# Reading an antibody interface on YhbY

The target is the ribosome assembly RNA-binding protein YhbY, from Pseudomonadota.

Target sequence: MELSDSQKKHLKGLAHDLNPVVMIGQHGLKPSIMEAIDQALEHHQLIKIRISADNRDLRDEWLAKILEHVSEASVIQKIGHIVVLYQRNPKKPDMTRHSS

Starting antibody Fv, numbered sequentially along each chain: VH: QVQLKQSGAELVRPGASVKLSCKASGYTFTQQRLNWLKKRPGQGLEWIARIATGNGQTYYNENFKDKATLTAEKSSSNVYMQLSSLTSEDSAVYFCARFYWIEVEGVLQLEMVWGTGTTVTVSS VL: DIVMTQSQKFMSTSGGDRVSITCKTSQNLYSNLAWFQQKPGQSPKLLIYSASKRHTGVSDRFTGSGSGTEFIFTISYAQSEDLADYFCHQARSASWTFGAGTKLELK

Here is the predicted structure of the unmutated complex.
């Protein structure tokens, strides 16, 4: 599903004050981290994660594996170690709309 | 340990519909993404669609949006794909498949589990 | 969709030789590429993932290399049990795509 530029800008605004709900550090990317991201996306739809890999290439590799796992998710923002992900959950209100 | 069991072969007439099933075992059904794929002789695999079984969200290849419909039944751990308005071009082997990561000796390893395939033959 | 191109539909071996298959991609996949083997009447078998990582139990005769938009799958010493179709696969995008496959056959 493709998000419009307007939808992405809206989601970036909503994400501004979020704290990372999943952190990947010295223990590396694990299957339990993949499952935590699944659950966080299902619960919140819009999440912030922190990927503290030793270098940019490893950080990008870990992100690539995460996106293969949640291939329906969209990268809303990627700044340094922070990545904002969005995945629609049809059982929850649509966050890409302004309030009605 | 994860297994995907697919329903048996189908012989159907043009214009009809068919419903194929894929039963997951050995893993929690509600945390899976199950994919359906099409394989015709002499051609590469085509991805049809995916369903996230936890929330029922479906994602379709544009070429199959009007052909395939995916549903999930939590009580039986089944995913279904209905193919509509069948033509000879729909004659193929259809696979379900699951993609996930595991840890083997401290390293992430990709697992992709395939069902055994369901042959659909559309004949007049 | 991300286009996966295997330019050779067939490859021949007389046994014991080195076979290499190339997969070119229409977008940068970084290392997000897998290689599968499929024999007639069977489900695909994963050989290589993340471009170069061998799946558990896969012979070290099978290797993968490359990144970005060009990837190579190599059988260092082809054997009769290696006669099969080989294809590349990407799951980086929500819409999975596959190479058309390369059939390895006897000379």
């Amino acid at each position: 599903m493709e998000l419009s530029d307007s939808q992405k800008k809206h989601l970036k605004g909503l994400a501004h004050d979020l704290n990372p709900v999943v952190m990947i550090g010295q223990h590396g990317l694990k299957p339990s981290i993949m499952e935590a991201i699944d659950q966080a996306l299902e619960h919140h739809q819009l999440i912030k994660i922190r990927i503290s890999a030793d270098n940019r290439d490893l950080r990008d590799e870990w992100l690539a594996k995460i996106l293969e796992h949640v291939s329906e998710a969209s990268v809303i923002q990627k700044i340094g170690h922070i990545v904002v992900l969005y995945q629609r959950n049809p059982k929850k209100p649509d966050m890409t709309r302004h309030s009605s | 340990q994860v297994q995907l069991k697919q329903s048996g072969a189908e012989l159907v007439r043009p214009g009809a519909s068919v419903k194929l099933s894929c039963k997951a075992s050995g893993y929690t059904f509600t945390q899976q993404r199950l994919n359906w794929l099409k394989k015709r002789p002499g051609q590469g695999l085509e991805w049809i669609a995916r369903i996230a079984t936890g929330n029922g969200q479906t994602y379709y290849n544009e070429n199959f949006k009007d052909k395939a419909t995916l549903t999930a039944e939590k009580s039986s751990s089944n995913v279904y794909m209905q193919l509509s308005s069948l033509t000879s071009e729909d004659s193929a082997v259809y696979f379900c498949a699951r993609f996930y990561w595991i840890e083997v000796e401290g390293v992430l390893q990709l697992e992709m589990v395939w069902g055994t395939g369901t042959t659909v033959t559309v004949s007049s | 969709d991300i286009v996966m191109t295997q330019s050779q539909k067939f490859m021949s071996t007389s046994g014991g030789d080195r076979v290499s298959i190339t997969c070119k991609t229409s977008q940068n996949l970084y290392s997000n590429l897998a290689w599968f083997q499929q024999k007639p009447g069977q489900s695909p078998k994963l050989l290589i993932y993340s471009a170069s990582k061998r799946h558990t139990g896969v012979s070290d005769r099978f290797t993968g290399s490359g990144s970005g938009t060009e990837f190579i799958f190599t059988i260092s010493y082809a054997q009769s049990e290696d006669l099969a179709d080989y294809f590349c696969h990407q799951a980086r995008s929500a819409s999975w795509t596959f190479g058309a496959g390369t059939k390895l056959e006897l000379k």

Every structure here is computed, and so is every verdict on binding, which rests on how the interface scores in a predicted structure; nothing has been measured.

## Heavy-chain loops H1 and H2

Consider R33K in CDR-H1 together with Y59Q in CDR-H2, both in VH. Relative to the starting design, our first current lead, the predicted affinity for the target is lowered, and by a large margin. In the lead, VH Arg33 forms salt bridges with target Asp38 and Glu72, packs against Val70 and hydrogen-bonds to Gln87, while VH Tyr59 lies against Glu72. With both mutations in place, the model no longer settles on a trustworthy arrangement, so there are no new contacts to read. Lysine keeps the positive charge but lacks arginine's broader, flatter head group, which may be part of the problem. The pair can't be split from this candidate alone, and the lead stays.

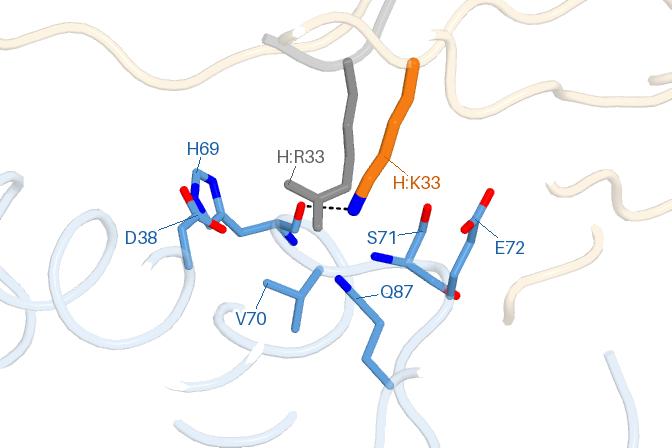
Close-up of R33K in VH, old side chain gray and new one orange, with target residues including Asp38, Val70, Glu72 and Gln87 in blue. The close-ups each come from a single predicted structure, whose polar contacts are dashed; some don't hold up in repeat predictions, and the text doesn't count them.

The next candidate carries Y27T in CDR-H1 of VH and Y30F in CDR-L1 of VL. The pair is predicted to have essentially no effect on binding. Neither tyrosine has a lasting contact with the target in the lead, and neither replacement finds one. Elsewhere, VH Asn55 stops packing against target Lys91, apparently at little cost. A flat result is what we might expect from side chains that don't engage the target. The lead is unchanged.

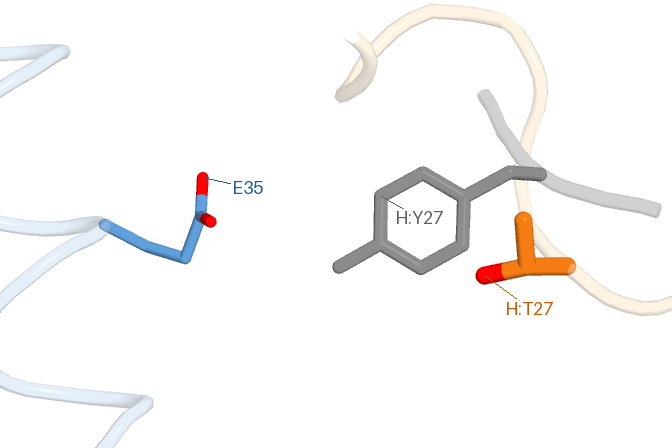
Close-up of Y27T in VH, with target Glu35 drawn.

## Along CDR-H3

Now G106R, in CDR-H3 of VH. In this variant, recognition of the target is predicted to be about equal to that of the current lead. Gly106 only grazes target Lys30, and the much larger Arg106 has no stable contact at all. Arginine and Lys30 are both positively charged, so there is probably no attraction to hold the new side chain there. Over in the light chain, VL Asn32 picks up some packing on target Ala64, but the overall prediction hardly moves. The lead stays as it is.

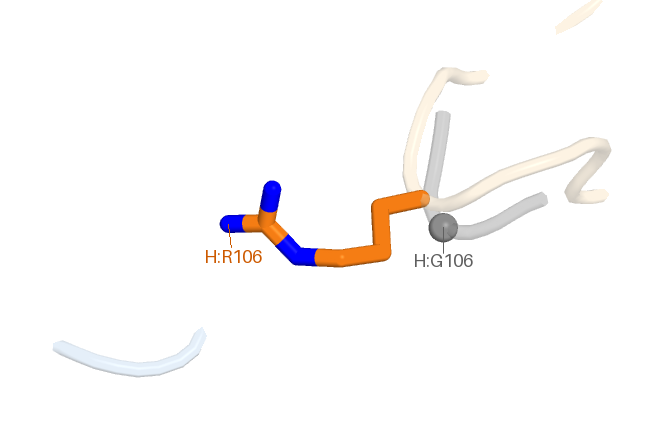
Close-up of G106R in VH, with no target residue close enough to be drawn.

Consider E103Q in CDR-H3 of VH, paired with Y30A in CDR-L1 of VL. Relative to the current lead, the predicted affinity is neither raised nor lowered to any real degree. That is a little surprising. VH Glu103 forms a salt bridge with target Lys30 and packs on both Lys30 and Pro31; Gln103, similar in size but uncharged, keeps only the packing on Pro31. VL residue 30 makes no lasting contact before or after. Perhaps this salt bridge contributes little in the model, though with two mutations at once, one could be masking the other. Neither is carried forward.

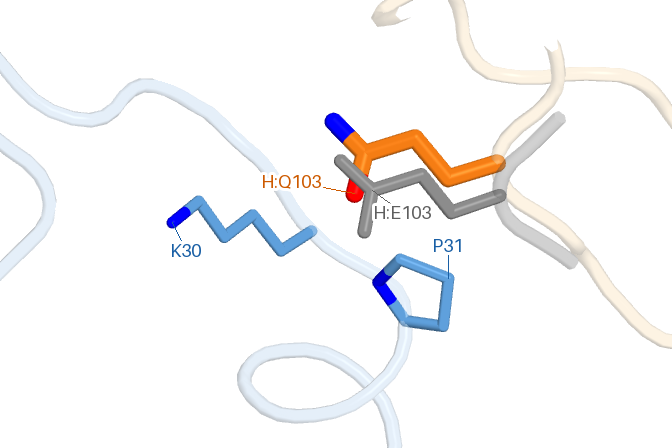
Close-up of E103Q in VH, with target Lys30 and Pro31 drawn.

F99I, also in CDR-H3 of VH, has next to no predicted effect on binding. Phe99 packs against target Glu68, on a helix, and the smaller, non-aromatic Ile99 just brushes it. At the same time, VH Asn55 gains a hydrogen bond to target Glu42. The loss and the gain may roughly offset each other. Phenylalanine remains in the lead.

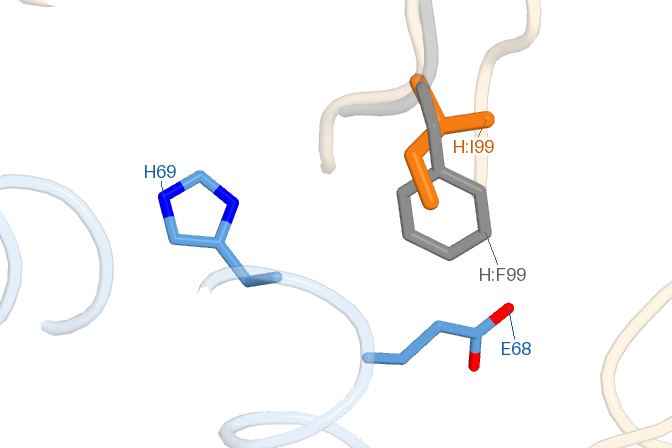
Close-up of F99I in VH, with target Glu68 and His69 drawn.

## CDR-H1 and the light-chain loops

This candidate combines Y27R in CDR-H1 of VH with R92N in CDR-L3 of VL. In the double variant, recognition of the target is predicted to be much poorer than in the current lead. VH Tyr27 has no firm contact to lose. VL Arg92 sits lightly beside target Ala64, Leu67 and Glu68. With the two changes, the predicted complex is too uncertain to interpret. Swapping Arg92 for neutral asparagine removes a positive charge near Glu68, which could hurt, but Y27R may be just as responsible. The lead holds.

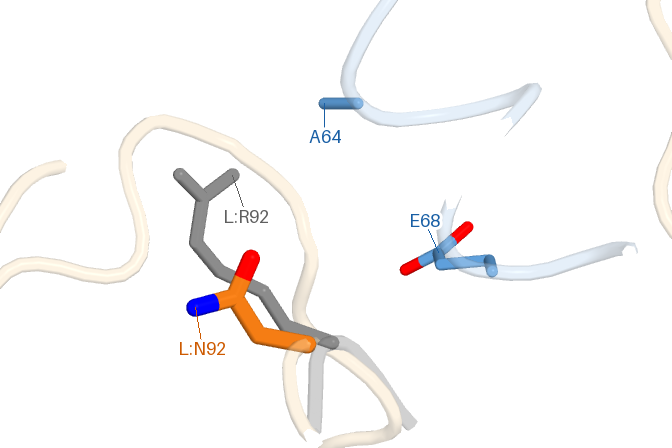
Close-up of R92N in VL, laid onto the earlier design's pose, with target Ala64 and Glu68 drawn.

Consider Q31N in CDR-H1 of VH with K53S in CDR-L2 of VL. Relative to the current lead, the predicted affinity for the target is raised. VH Gln31 merely skims target Gln39; Asn31, one carbon shorter, hydrogen-bonds to target Glu35 instead. VL Lys53 is loosely near target Glu61, and Ser53 has no stable contact. Two things disappear elsewhere: the packing of VH Asn55 on Lys91, and the hydrogen bond from VL Asn32 to Glu68. The new polar contact at Glu35 may help outweigh those losses, but K53S could matter too. Both mutations are carried forward in a new lead.

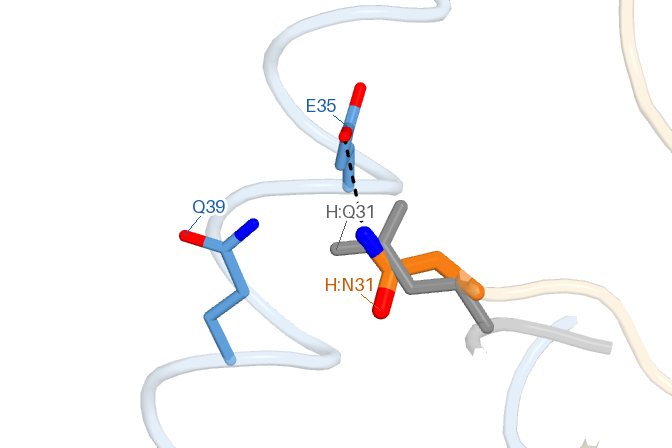
Close-up of Q31N in VH, with target Glu35 and Gln39 drawn.

Next come two neighbors in CDR-L1 of VL, N32S and L33D. Together they are predicted to improve binding. In the lead, VL Asn32 packs on target Glu68 and hydrogen-bonds to the backbone of Ala64. Ser32 keeps the packing and directs its hydrogen bond to Glu68 itself. VL Leu33 lies at the fringe of Glu68, while Asp33 has no steady contact. VH Leu108 also gains packing on target Lys65. A small polar side chain seems to suit Glu68, though the share owed to each mutation is unknown. Both join the lead.

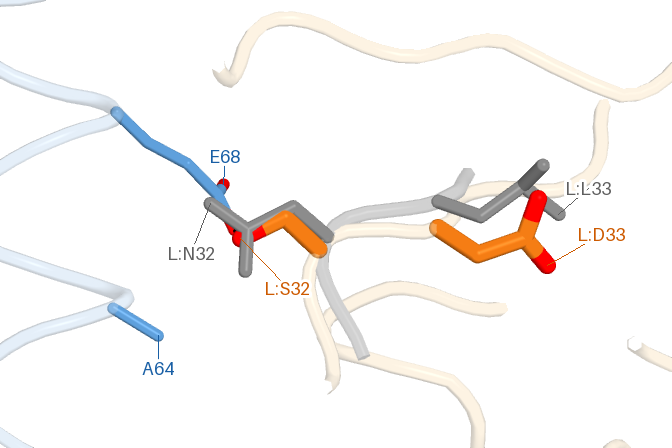
Close-up of N32S and L33D in VL, with target Ala64 and Glu68 drawn.

## VH position 33 and nearby loops

Back in CDR-H1 of VH, R33N is made alone. In this variant, recognition of the target is predicted to be far poorer than in the current lead. Arg33 bridges two target acids, Asp38 and Glu72. With asparagine there, the model loses confidence in the whole arrangement. Asparagine is shorter and uncharged, so it can't replace those salt bridges, and that is the likely reason. Arginine stays.

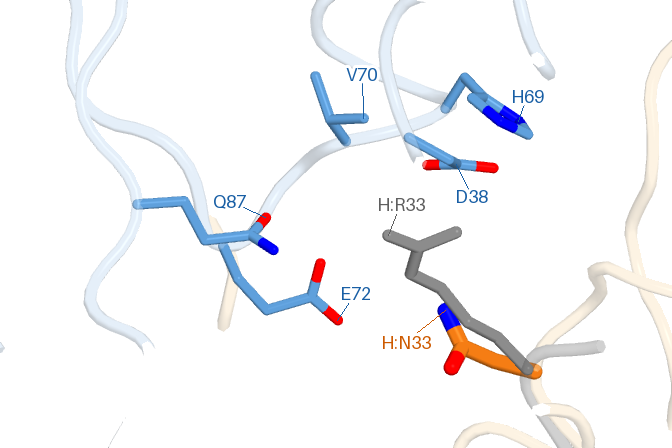
Close-up of R33N in VH, laid onto the earlier design's pose, with target residues including Asp38, Glu72 and Gln87 drawn.

Consider V107G in CDR-H3 of VH with A91S in CDR-L3 of VL. Relative to the current lead, the predicted affinity is lowered. On its face, VL position 91 does well: Ala91 only skirts target Leu67, Glu68 and Ser71, whereas Ser91 hydrogen-bonds to Glu68. VH residue 107 has no firm contact either way. But VH Asn55 loses its hydrogen bond to Glu42, and VL Ala94 trades a backbone-to-backbone hydrogen bond with target Ser71 for simple packing. Those losses may outweigh the gain, and we can't say which mutation causes them. Neither is kept.

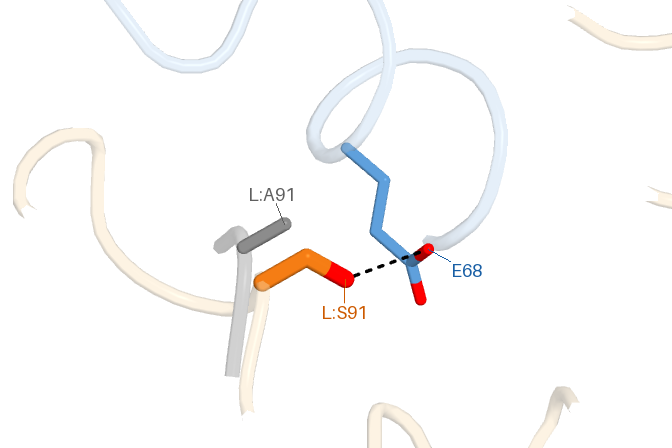
Close-up of A91S in VL, with target Glu68 drawn.

The next candidate has two mutations in VH: R33I in CDR-H1 and E103K in CDR-H3. The pair is predicted to weaken binding severely. Arg33 again starts with its salt bridges to Asp38 and Glu72, and Glu103 with its salt bridge to Lys30 and packing on Pro31. Once both are changed, no reliable placement emerges. Isoleucine has no charge to offer the two acids, while Lys103 would face a like charge at Lys30; either could contribute. The lead is untouched.

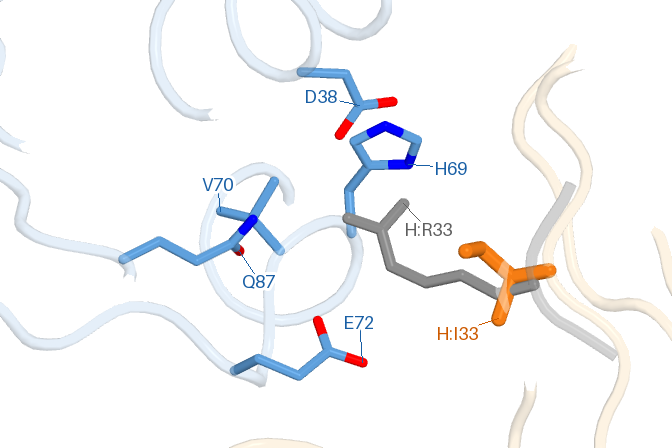
Close-up of R33I in VH, laid onto the earlier design's pose, with target residues including Asp38, Val70 and Glu72 drawn.

## The light-chain edge

A94P is a single mutation in CDR-L3 of VL. In this variant, recognition of the target is predicted to be poorer than in the current lead. Ala94 pairs backbone to backbone with target Ser71 and packs on Glu72. Pro94 still packs on both residues, but the backbone hydrogen bond is gone, and so is the one between VH Asn55 and Glu42. Proline is less able to hydrogen-bond through its backbone, which probably explains the loss at Ser71. Alanine stays.

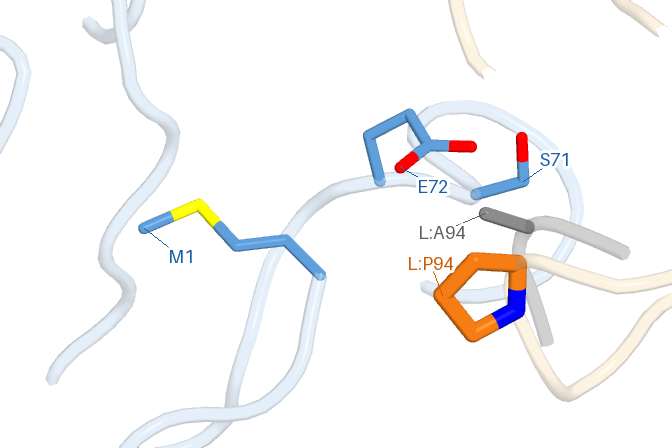
Close-up of A94P in VL, with target Met1, Ser71 and Glu72 drawn.

Consider S32P, in CDR-L1 of VL. Relative to the current lead, the predicted affinity is lowered by a wide margin. Ser32 both packs on and hydrogen-bonds to target Glu68; Pro32 scarcely reaches it. VH Leu108 also loses its packing on Lys65, and VL Ala94 its backbone hydrogen bond with Ser71. Proline's side chain is nonpolar and can't replace serine's hydrogen bond, which is plausibly part of the cost. Serine remains.

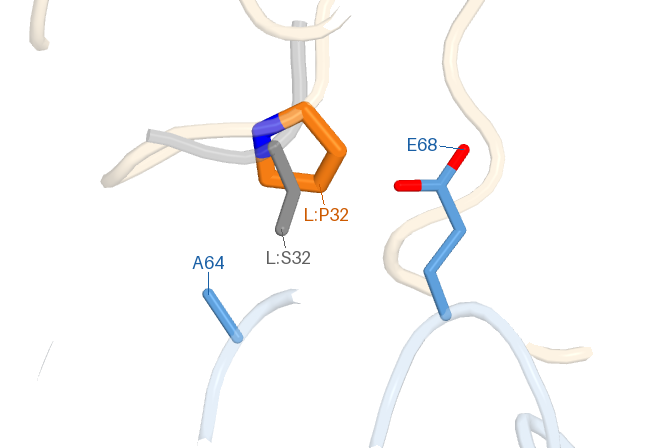
Close-up of S32P in VL, with target Ala64 and Glu68 drawn.

## Facing the acids from the heavy chain

R33L returns to CDR-H1 of VH as a single change. It is predicted to weaken binding greatly. The salt bridges to Asp38 and Glu72 are what Arg33 brings, and with leucine the model again finds no dependable pose. Leucine has some bulk but no charge, so bulk alone is evidently not enough here. The lead keeps its arginine.

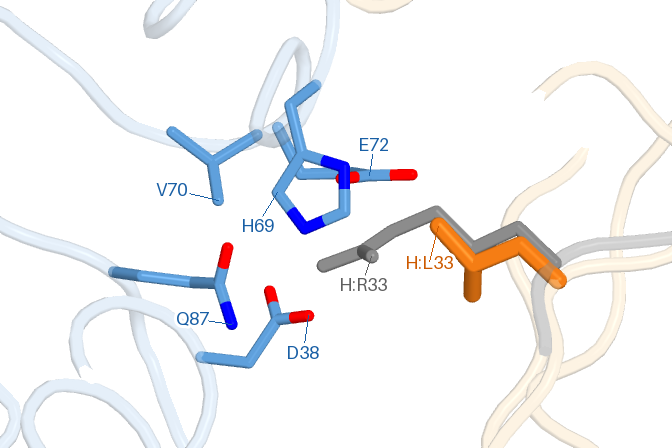
Close-up of R33L in VH, laid onto the earlier design's pose, with target residues including Asp38, Glu72 and Gln87 drawn.

F99R goes into CDR-H3 of VH, again alone. In this variant, recognition of the target is predicted to be improved over the current lead. By this stage Phe99 no longer has a stable contact with the target. Arg99 packs on Glu68 and forms a salt bridge with it. Opposite charges offer a natural explanation, and F99R becomes part of the lead.

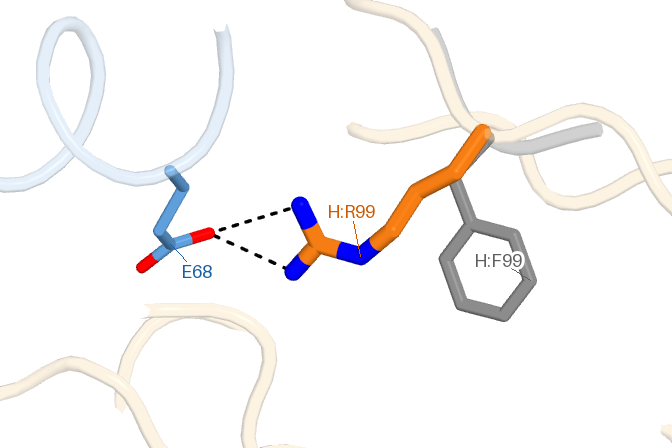
Close-up of F99R in VH, with target Glu68 drawn.

That last lead is the overall best. It differs from the start by Q31N and F99R in VH and by N32S, L33D and K53S in VL, and its predicted binding is far stronger.

Final design: VH: QVQLKQSGAELVRPGASVKLSCKASGYTFTNQRLNWLKKRPGQGLEWIARIATGNGQTYYNENFKDKATLTAEKSSSNVYMQLSSLTSEDSAVYFCARRYWIEVEGVLQLEMVWGTGTTVTVSS VL: DIVMTQSQKFMSTSGGDRVSITCKTSQNLYSSDAWFQQKPGQSPKLLIYSASSRHTGVSDRFTGSGSGTEFIFTISYAQSEDLADYFCHQARSASWTFGAGTKLELK

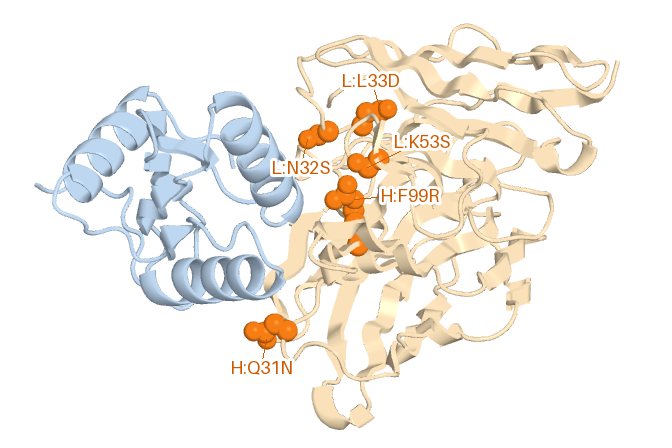
The whole final complex, target pale blue and binder pale orange, with the side chains that differ from the start as orange spheres.

## What this target wants from a binder

Much of this surface is acidic, and the predictions favor meeting it with well-placed arginine. VH position 33, facing Asp38 and Glu72, is the clearest case: asparagine and leucine each fail badly alone, and lysine and isoleucine fail in pairs. VH Arg99 answers Glu68, where phenylalanine and isoleucine do about equally well without a charge. VH Arg50 also bridges Glu72, though it is never varied.

Beside Glu68, the predictions favor a small polar residue at VL position 32, and serine clearly over proline. At VL position 94, they favor alanine over proline, preserving the backbone pairing with Ser71. Asparagine at VH position 31 looks promising, but it arrives together with K53S.

Around Lys30, Pro31 and Lys65, the final model relies on VH Trp101 and Leu108 for packing, both untested. Glu103 complements Lys30, yet glutamine is tolerated in a paired change, so its charge may be less critical.

The predictions advise against giving up the charge at VH position 33 or putting proline at VL positions 32 and 94. Positions that don't touch the target seem to offer little: changes there, such as Y27T with Y30F, leave the prediction almost where it was.